Changing a nanobody's side chains against a cold-shock protein

The starting design was a nanobody of 125 residues that had no well-defined position on its modelled target, a cold-shock protein. All structures and binding effects described here were calculated, and only experiments could confirm them.

Target sequence: MATGTVKWFNATKGFGFIQPDAGGADVFVHISAVERAGLRSLADGQKVSYEVEQDRRTGKSSAGNLQAI

Starting nanobody: QVQLVETGGGLVQAGGSLRLSCAASGRSLSKYLIAWFRQAPGTEREFVALIRRSGSTNYADSVKGRFVISRDNDKNMAYLQMNSLKSEDTAIYYCGAAKYDYTGGTLFDEIVDYWGQGTQVTVSS

Computed backbone of the complex, before any changes:
Amino acid sequence: MATGTVKWFNATKGFGFIQPDAGGADVFVHISAVERAGLRSLADGQKVSYEVEQDRRTGKSSAGNLQAI
Amino acid sequence: QVQLVETGGGLVQAGGSLRLSCAASGRSLSKYLIAWFRQAPGTEREFVALIRRSGSTNYADSVKGRFVISRDNDKNMAYLQMNSLKSEDTAIYYCGAAKYDYTGGTLFDEIVDYWGQGTQVTVSS
Repeated sequence: MATGTVKWFNATKGFGFIQPDAGGADVFVHISAVERAGLRSLADGQKVSYEVEQDRRTGKSSAGNLQAI
Repeated sequence: QVQLVETGGGLVQAGGSLRLSCAASGRSLSKYLIAWFRQAPGTEREFVALIRRSGSTNYADSVKGRFVISRDNDKNMAYLQMNSLKSEDTAIYYCGAAKYDYTGGTLFDEIVDYWGQGTQVTVSS
């Protein structure tokens, strides 16, 4: 479980980034993860909790299990 | 707007080296993260290397230790030095520029704002 603040989200492009509260690299969030959380979109500055999910084949990490907080 | 043109591709024997160039026009590359991607026939385009505005770099595991990305902001150029080439490196190589100075390791295609048209690299055994 990680928490962070939405840095920006572009619903037209279908992705954005979360700035982790703990610091480190910004975390990619795809619109599909937003929709799975029951949200239409994310707003800049919105507080969220999430899990960092890594695709072991590509090494790409993204936010999953999103929740607004 | 940025226009990007890749050069330096060609045919090379396995174990050889090749240097790709990415020439930018329209705007200074100093404001962009620069990345190289590649795509072999029948596969997805894959991340190869990135260099941030700060000069820090990240590489795909498959090329780490063999490829070196660099930039020359004065010439508005970016480069990919490819050493110890293997047949699996055969692909079309694309230069990309992103306004967002991504802080992670592996770059997502979606972040790239401007793409070049690509240059073919063929590695023969």

Residues are numbered sequentially along each chain, without an antibody numbering scheme. Changes always refer to the nanobody and lie in CDR3, its third binding loop, unless noted. Each mutant was built from the running best, initially the starting design, and compared with it.

The first mutant combined p.Thr103Gly with p.Ile111Pro and was predicted to impair binding. Glycine loosens a backbone and proline constrains it, but neither design had a reliable placement, so there were no contacts to explain the result. Both changes were dropped.

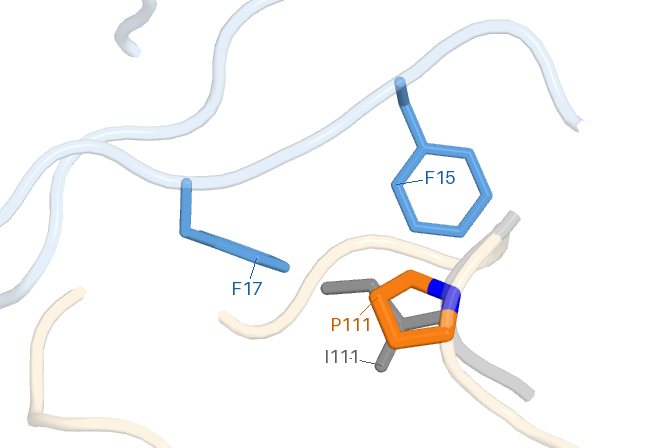
The p.Ile111Pro change near target Phe15 and Phe17, with the old side chain gray, the new one orange and the target's residues blue. Each close-up shows one of several predicted models, with close polar atoms joined by dashes; some don't hold up in repeat predictions, and the text doesn't count them.

Pairing p.Thr103Asn with p.Phe108His was computed to be strongly favorable. The nanobody now took up a defined position. Its Asn103 lay against target Ala25 and Asp26 and hydrogen-bonded to the Asp26 backbone, while its His108 rested on target Phe28 and Lys60 and hydrogen-bonded to the Ser61 backbone. Histidine keeps a flat ring but adds the polar nitrogens that phenylalanine lacks. The two hydrogen bonds may have helped fix the loop in place, though the credit could not be divided. This mutant became the running best.

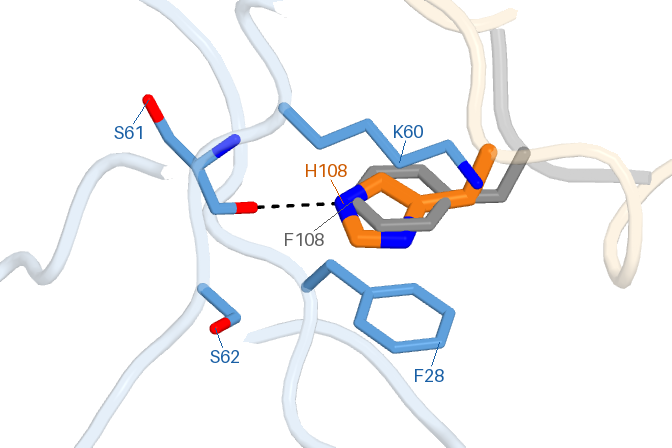
The p.Phe108His change with target Phe28, Lys60, Ser61 and Ser62.

With p.His108Ser and p.Ile111Met, the design came out far behind in the prediction. Serine was probably too small to cover target Phe28 and Lys60 as histidine had, and methionine put a flexible chain where branched Ile111 had met target Phe17. Either could have cost the mutant its defined position.

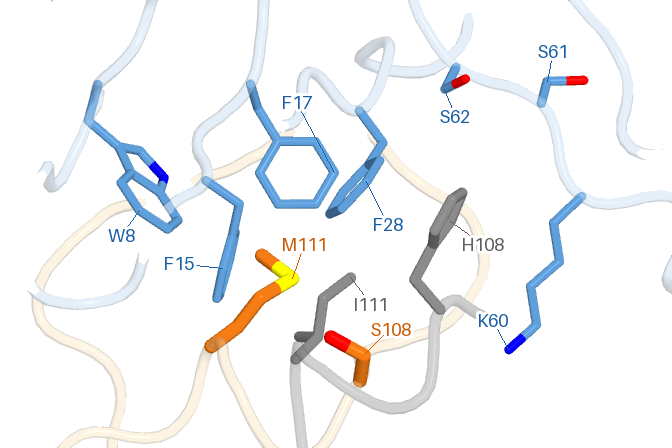
The p.Ile111Met and p.His108Ser changes among target Phe15, Phe17, Phe28 and Lys60.

On its own, p.Thr106Asp was predicted to impair binding severely. Thr106 had nestled against target Gly59 and Lys60, whereas aspartate made no lasting contact, and the nanobody's Asn103 also lost its packing on target Asp26. An acid beside a lysine can look attractive, but this spot seemed to prefer an uncharged group against the lysine's hydrocarbon stem.

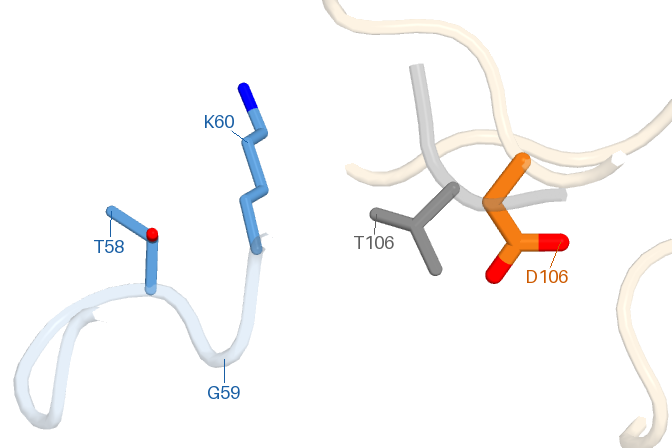
The p.Thr106Asp change beside target Thr58, Gly59 and Lys60.

The combination of p.Tyr100Met and p.His108Glu was computed to be highly unfavorable. Tyr100 had leaned on target Trp8 and Phe17 while hydrogen-bonding to Asp26, and methionine offered neither a ring nor a hydroxyl. Glutamate also removed the ring that had covered target Phe28. With both sites altered, no convincing complex emerged.

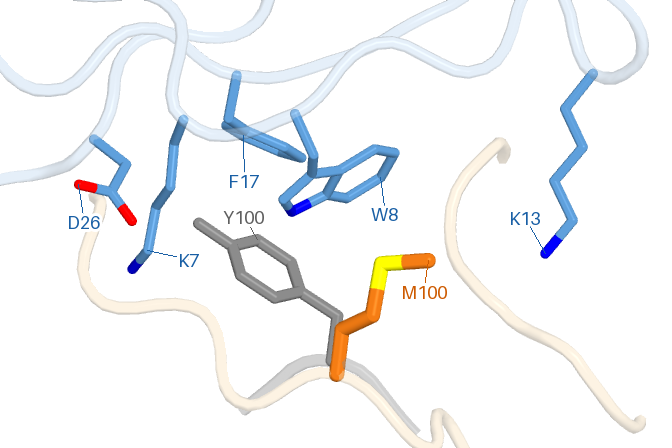
The p.Tyr100Met change, laid onto the earlier design's pose, near target Trp8, Phe17 and Asp26.

Joining p.Tyr100Met to p.Tyr102Gly also put the design far behind in the prediction. His108 was retained, yet the placement became uncertain. Both tyrosines had touched target Phe17, so the pair probably stripped too much cover from the target's exposed aromatic surface.

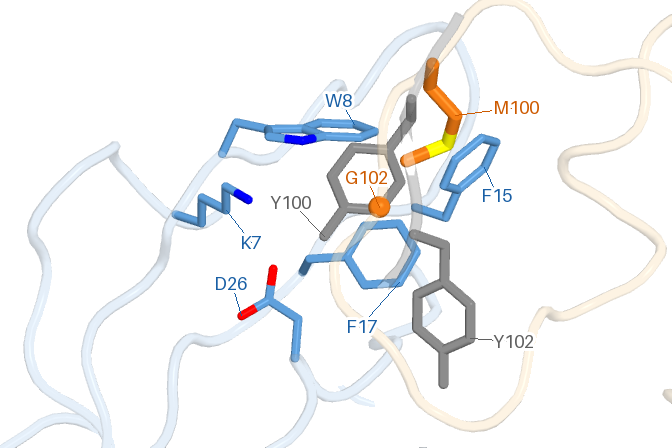
The p.Tyr100Met and p.Tyr102Gly changes near target Trp8, Phe15, Phe17 and Asp26.

A mutant carrying p.Gly104Arg and p.His108Lys was predicted to impair binding greatly. Gly104 had only grazed target Ala25, but His108 had supplied both packing and a hydrogen bond. A lysine there would bring positive charge close to target Lys60, one possible reason that the nanobody no longer settled in place.

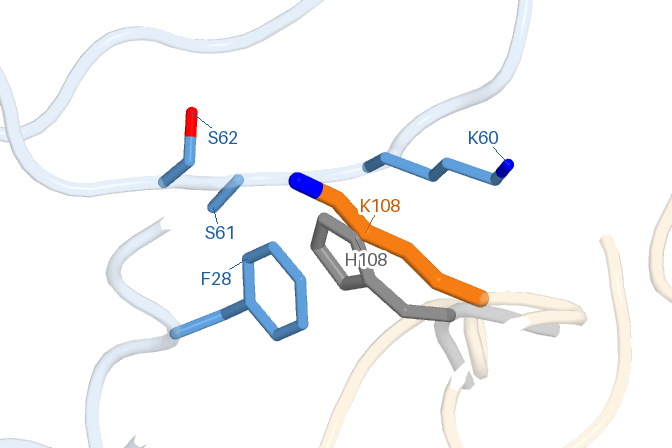
The p.His108Lys change, laid onto the earlier design's pose, with target Phe28, Lys60 and Ser61.

Two serine substitutions, p.Asn103Ser and p.His108Ser, were together computed to be very unfavorable. They shortened the residues that had hydrogen-bonded to the target backbone at Asp26 and Ser61, and the docking became unreliable. Serine can form such bonds too, but perhaps lacked the reach here.

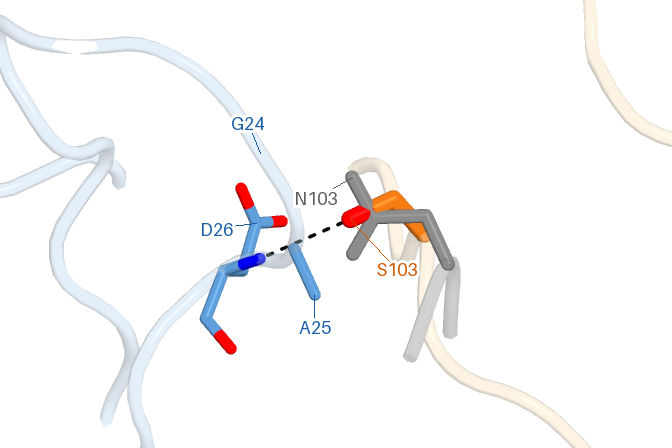
The p.Asn103Ser change beside target Gly24, Ala25 and Asp26.

Taken alone, p.Gly104Arg left predicted binding essentially unchanged. Where glycine had scarcely touched, arginine hydrogen-bonded to the backbone of target Ala25 and Asp26 and lay against Ala25 and Ser61. The nanobody's Thr106 gained a hydrogen bond to the target Thr58 backbone, and its Ile111 reached target Phe15. However, its Asn103 stopped packing on target Asp26, and its Asp109 lost a salt bridge to target Lys60. Gains and losses apparently cancelled, and Gly104 stayed. This tolerance of arginine suggested that Lys108 had been the main problem in the earlier pair.

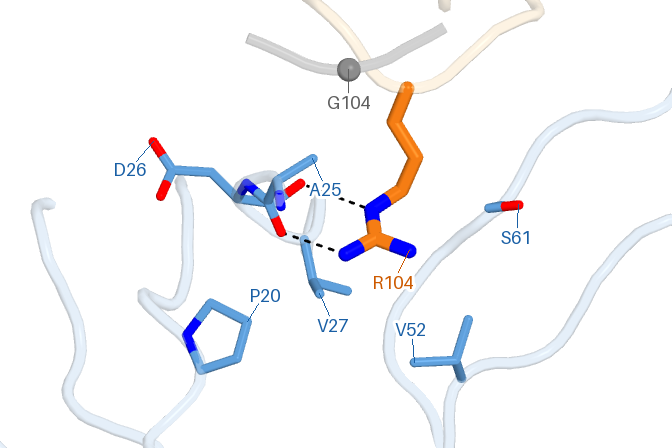
The p.Gly104Arg change with target Ala25, Asp26 and Ser61.

When p.His108Met was combined with p.Asp109Leu, the mutant came out well behind in the prediction and could not be placed with confidence. Two greasy side chains had replaced the partners of the target's Ser61 backbone and Lys60 charge. Neither could reproduce those polar contacts, although their separate costs remained unknown.

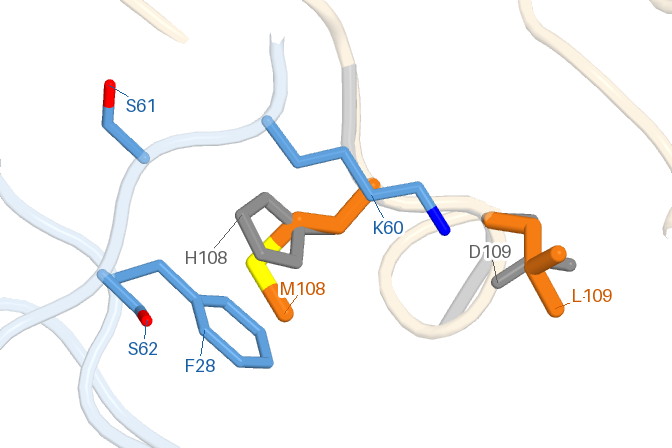
The p.His108Met and p.Asp109Leu changes, laid onto the earlier design's pose, near target Phe28, Lys60 and Ser61.

Next, p.Gly104Tyr with p.Thr106Ser was predicted to impair binding substantially, leaving no dependable pose. Serine lacked a methyl group that may have helped Thr106 fit against target Gly59 and Lys60. A rigid ring might also have been awkward near target Ala25, but bulk alone was a poor explanation, since position 104 had accepted arginine.

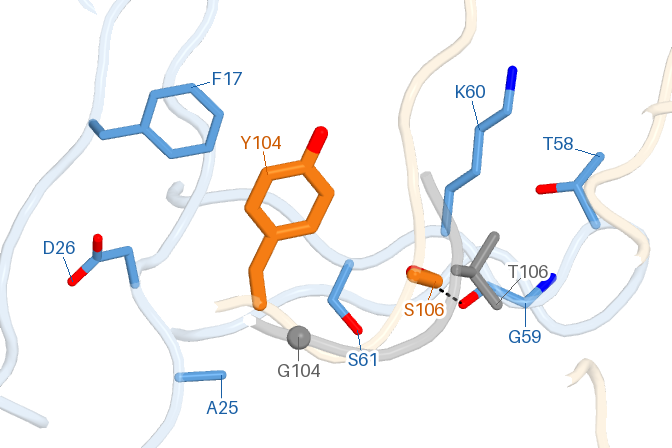
The p.Thr106Ser and p.Gly104Tyr changes near target Ala25, Asp26, Gly59 and Lys60.

The single change p.Asn103Ser was computed to be unfavorable. Serine only brushed target Ala25 and Asp26 and lacked asparagine's hydrogen bond to the backbone, consistent with the longer amide being a better fit. The setback was smaller than for the double serine mutant, implying that losing His108 had added to the damage there. Asn103 was kept.

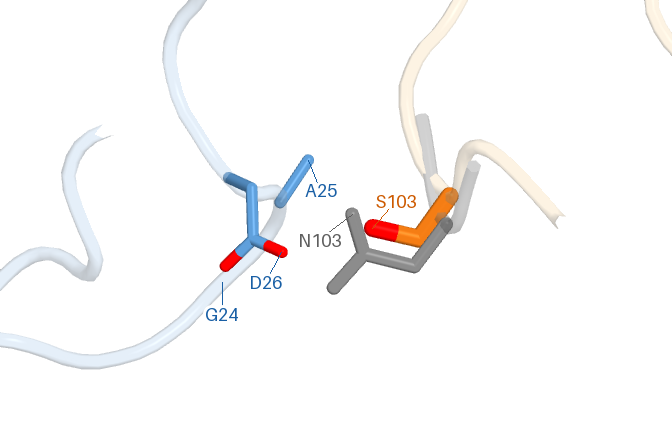
The p.Asn103Ser change with target Gly24, Ala25 and Asp26.

Together, p.Tyr102Ile and p.Thr106Tyr came out a long way behind in the prediction. One removed a ring from target Phe17, and the other introduced a ring where compact threonine had met target Gly59 and Lys60. Lost aromatic packing, crowding or both could explain why the model found no clear placement.

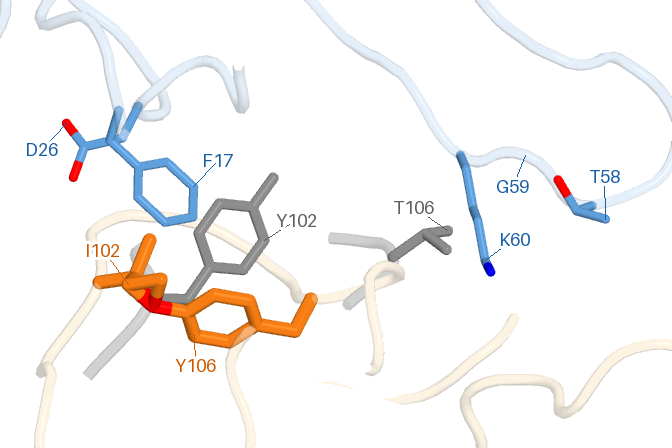
The p.Tyr102Ile and p.Thr106Tyr changes near target Phe17, Gly59 and Lys60.

Introducing p.Tyr100Phe alongside p.Asn103His was computed to be strongly unfavorable. Phenylalanine kept a ring for target Trp8 and Phe17 but had no hydroxyl for Asp26, and histidine altered the group that had bonded to the Asp26 backbone. These modest-looking changes thus disturbed two hydrogen bonds to one target residue, which may be why the pose became uncertain.

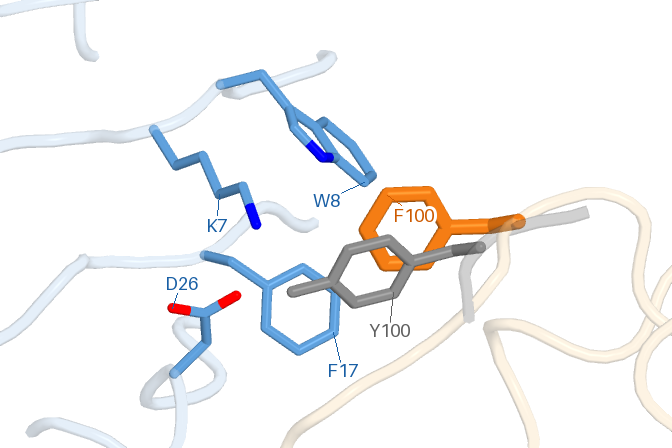
The p.Tyr100Phe change with target Lys7, Trp8, Phe17 and Asp26.

By itself, p.Glu110Ile was predicted to impair binding sharply. Glu110 had rested against target Phe15, and a hydrophobic replacement might have seemed a natural match, yet the nanobody lost its defined position. The contacts did not explain this, though branching near the backbone may have disturbed the loop's shape.

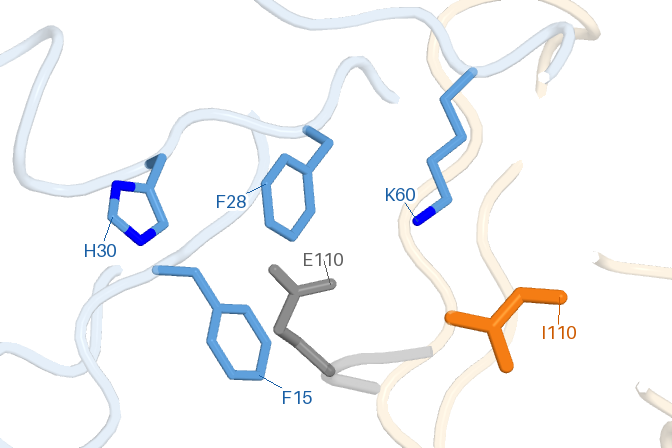
The p.Glu110Ile change, laid onto the earlier design's pose, near target Phe15, Phe28, His30 and Lys60.

The change p.Ile111Val came out far ahead in the prediction. Isoleucine had packed against target Phe17, while valine, one carbon smaller, touched both Phe17 and Phe28. The shorter side chain may have let the loop sit more snugly on these rings. The gain came despite the loss of the salt bridge between nanobody Asp109 and target Lys60, suggesting that this bridge was dispensable. The mutant became the running best.

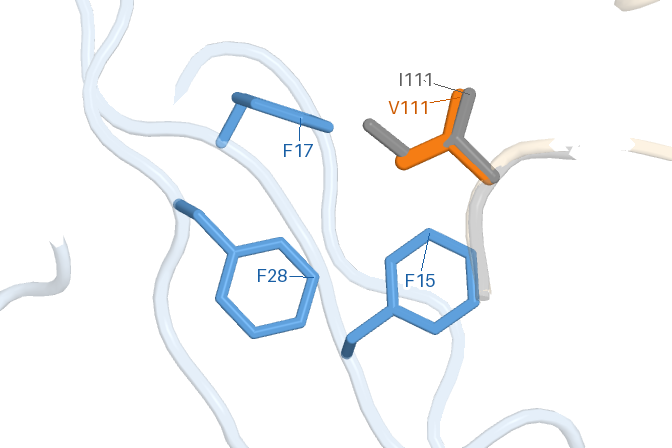
The p.Ile111Val change among target Phe15, Phe17 and Phe28.

Adding p.Leu29Ile, in CDR1, together with p.Thr106Val was predicted to improve binding. Position 29 had no persistent target contact before or after, and Val106 met target Gly59 and Lys60 just as threonine had. Valine keeps threonine's shape while trading its hydroxyl for a methyl, which may suit the lysine's stem, but an indirect effect of Ile29 could not be excluded. Both changes were carried forward.

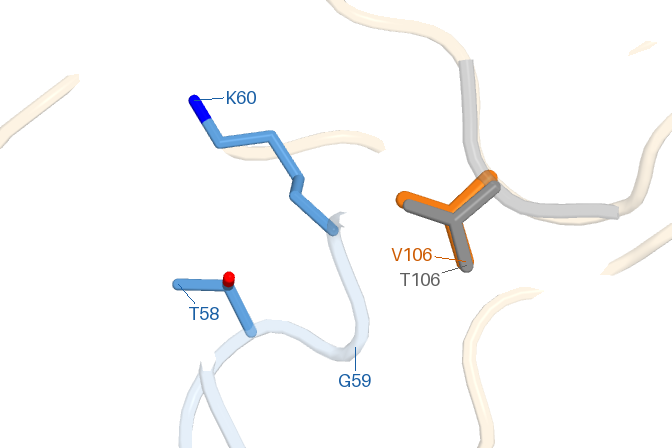
The p.Thr106Val change beside target Thr58, Gly59 and Lys60.

The best design overall therefore carried p.Leu29Ile, p.Thr103Asn, p.Thr106Val, p.Phe108His and p.Ile111Val. It came out far ahead of the start in the prediction, with a confidently modelled interface.

Final nanobody: QVQLVETGGGLVQAGGSLRLSCAASGRSISKYLIAWFRQAPGTEREFVALIRRSGSTNYADSVKGRFVISRDNDKNMAYLQMNSLKSEDTAIYYCGAAKYDYNGGVLHDEVVDYWGQGTQVTVSS

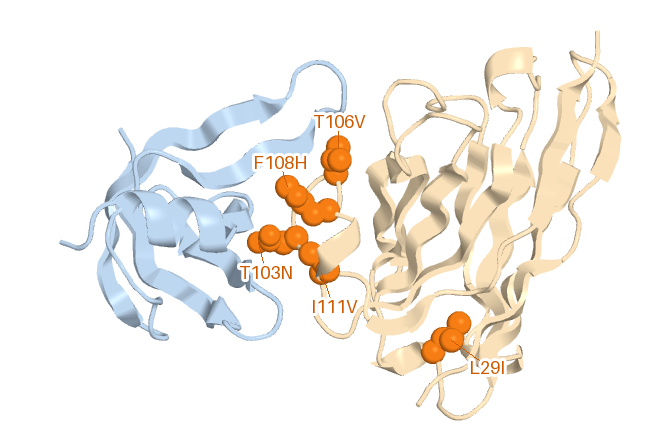
The whole final complex, with the target pale blue, the nanobody pale orange and the side chains that differ from the start as orange spheres.

The predictions favored a CDR3 that covered the aromatic side chains on the target's strands and made polar contacts around them. In the final model, nanobody Tyr100 covered target Trp8 and Phe17, Tyr102 also met Phe17, and small, branched Val111 touched Phe15, Phe17 and Phe28. The nanobody's Glu110 lay against target Phe15 and Phe28, and compact, uncharged Val106 fitted against target Gly59 and Lys60. Polar groups were favored where they could reach a partner: the Tyr100 hydroxyl to target Asp26, the Asn103 amide to that residue's backbone, and the His108 ring to the target Ser61 backbone while packing on Phe28 and Lys60. Nanobody Asp113 added a salt bridge to target Lys13, although its value was never tested.

The predictions argued against serine at nanobody position 103, aspartate at 106 and isoleucine at 110, and adding contacts with arginine at 104 brought no net gain. They also favored keeping Tyr100, Tyr102 and His108, with the caution that these were only ever replaced alongside another change.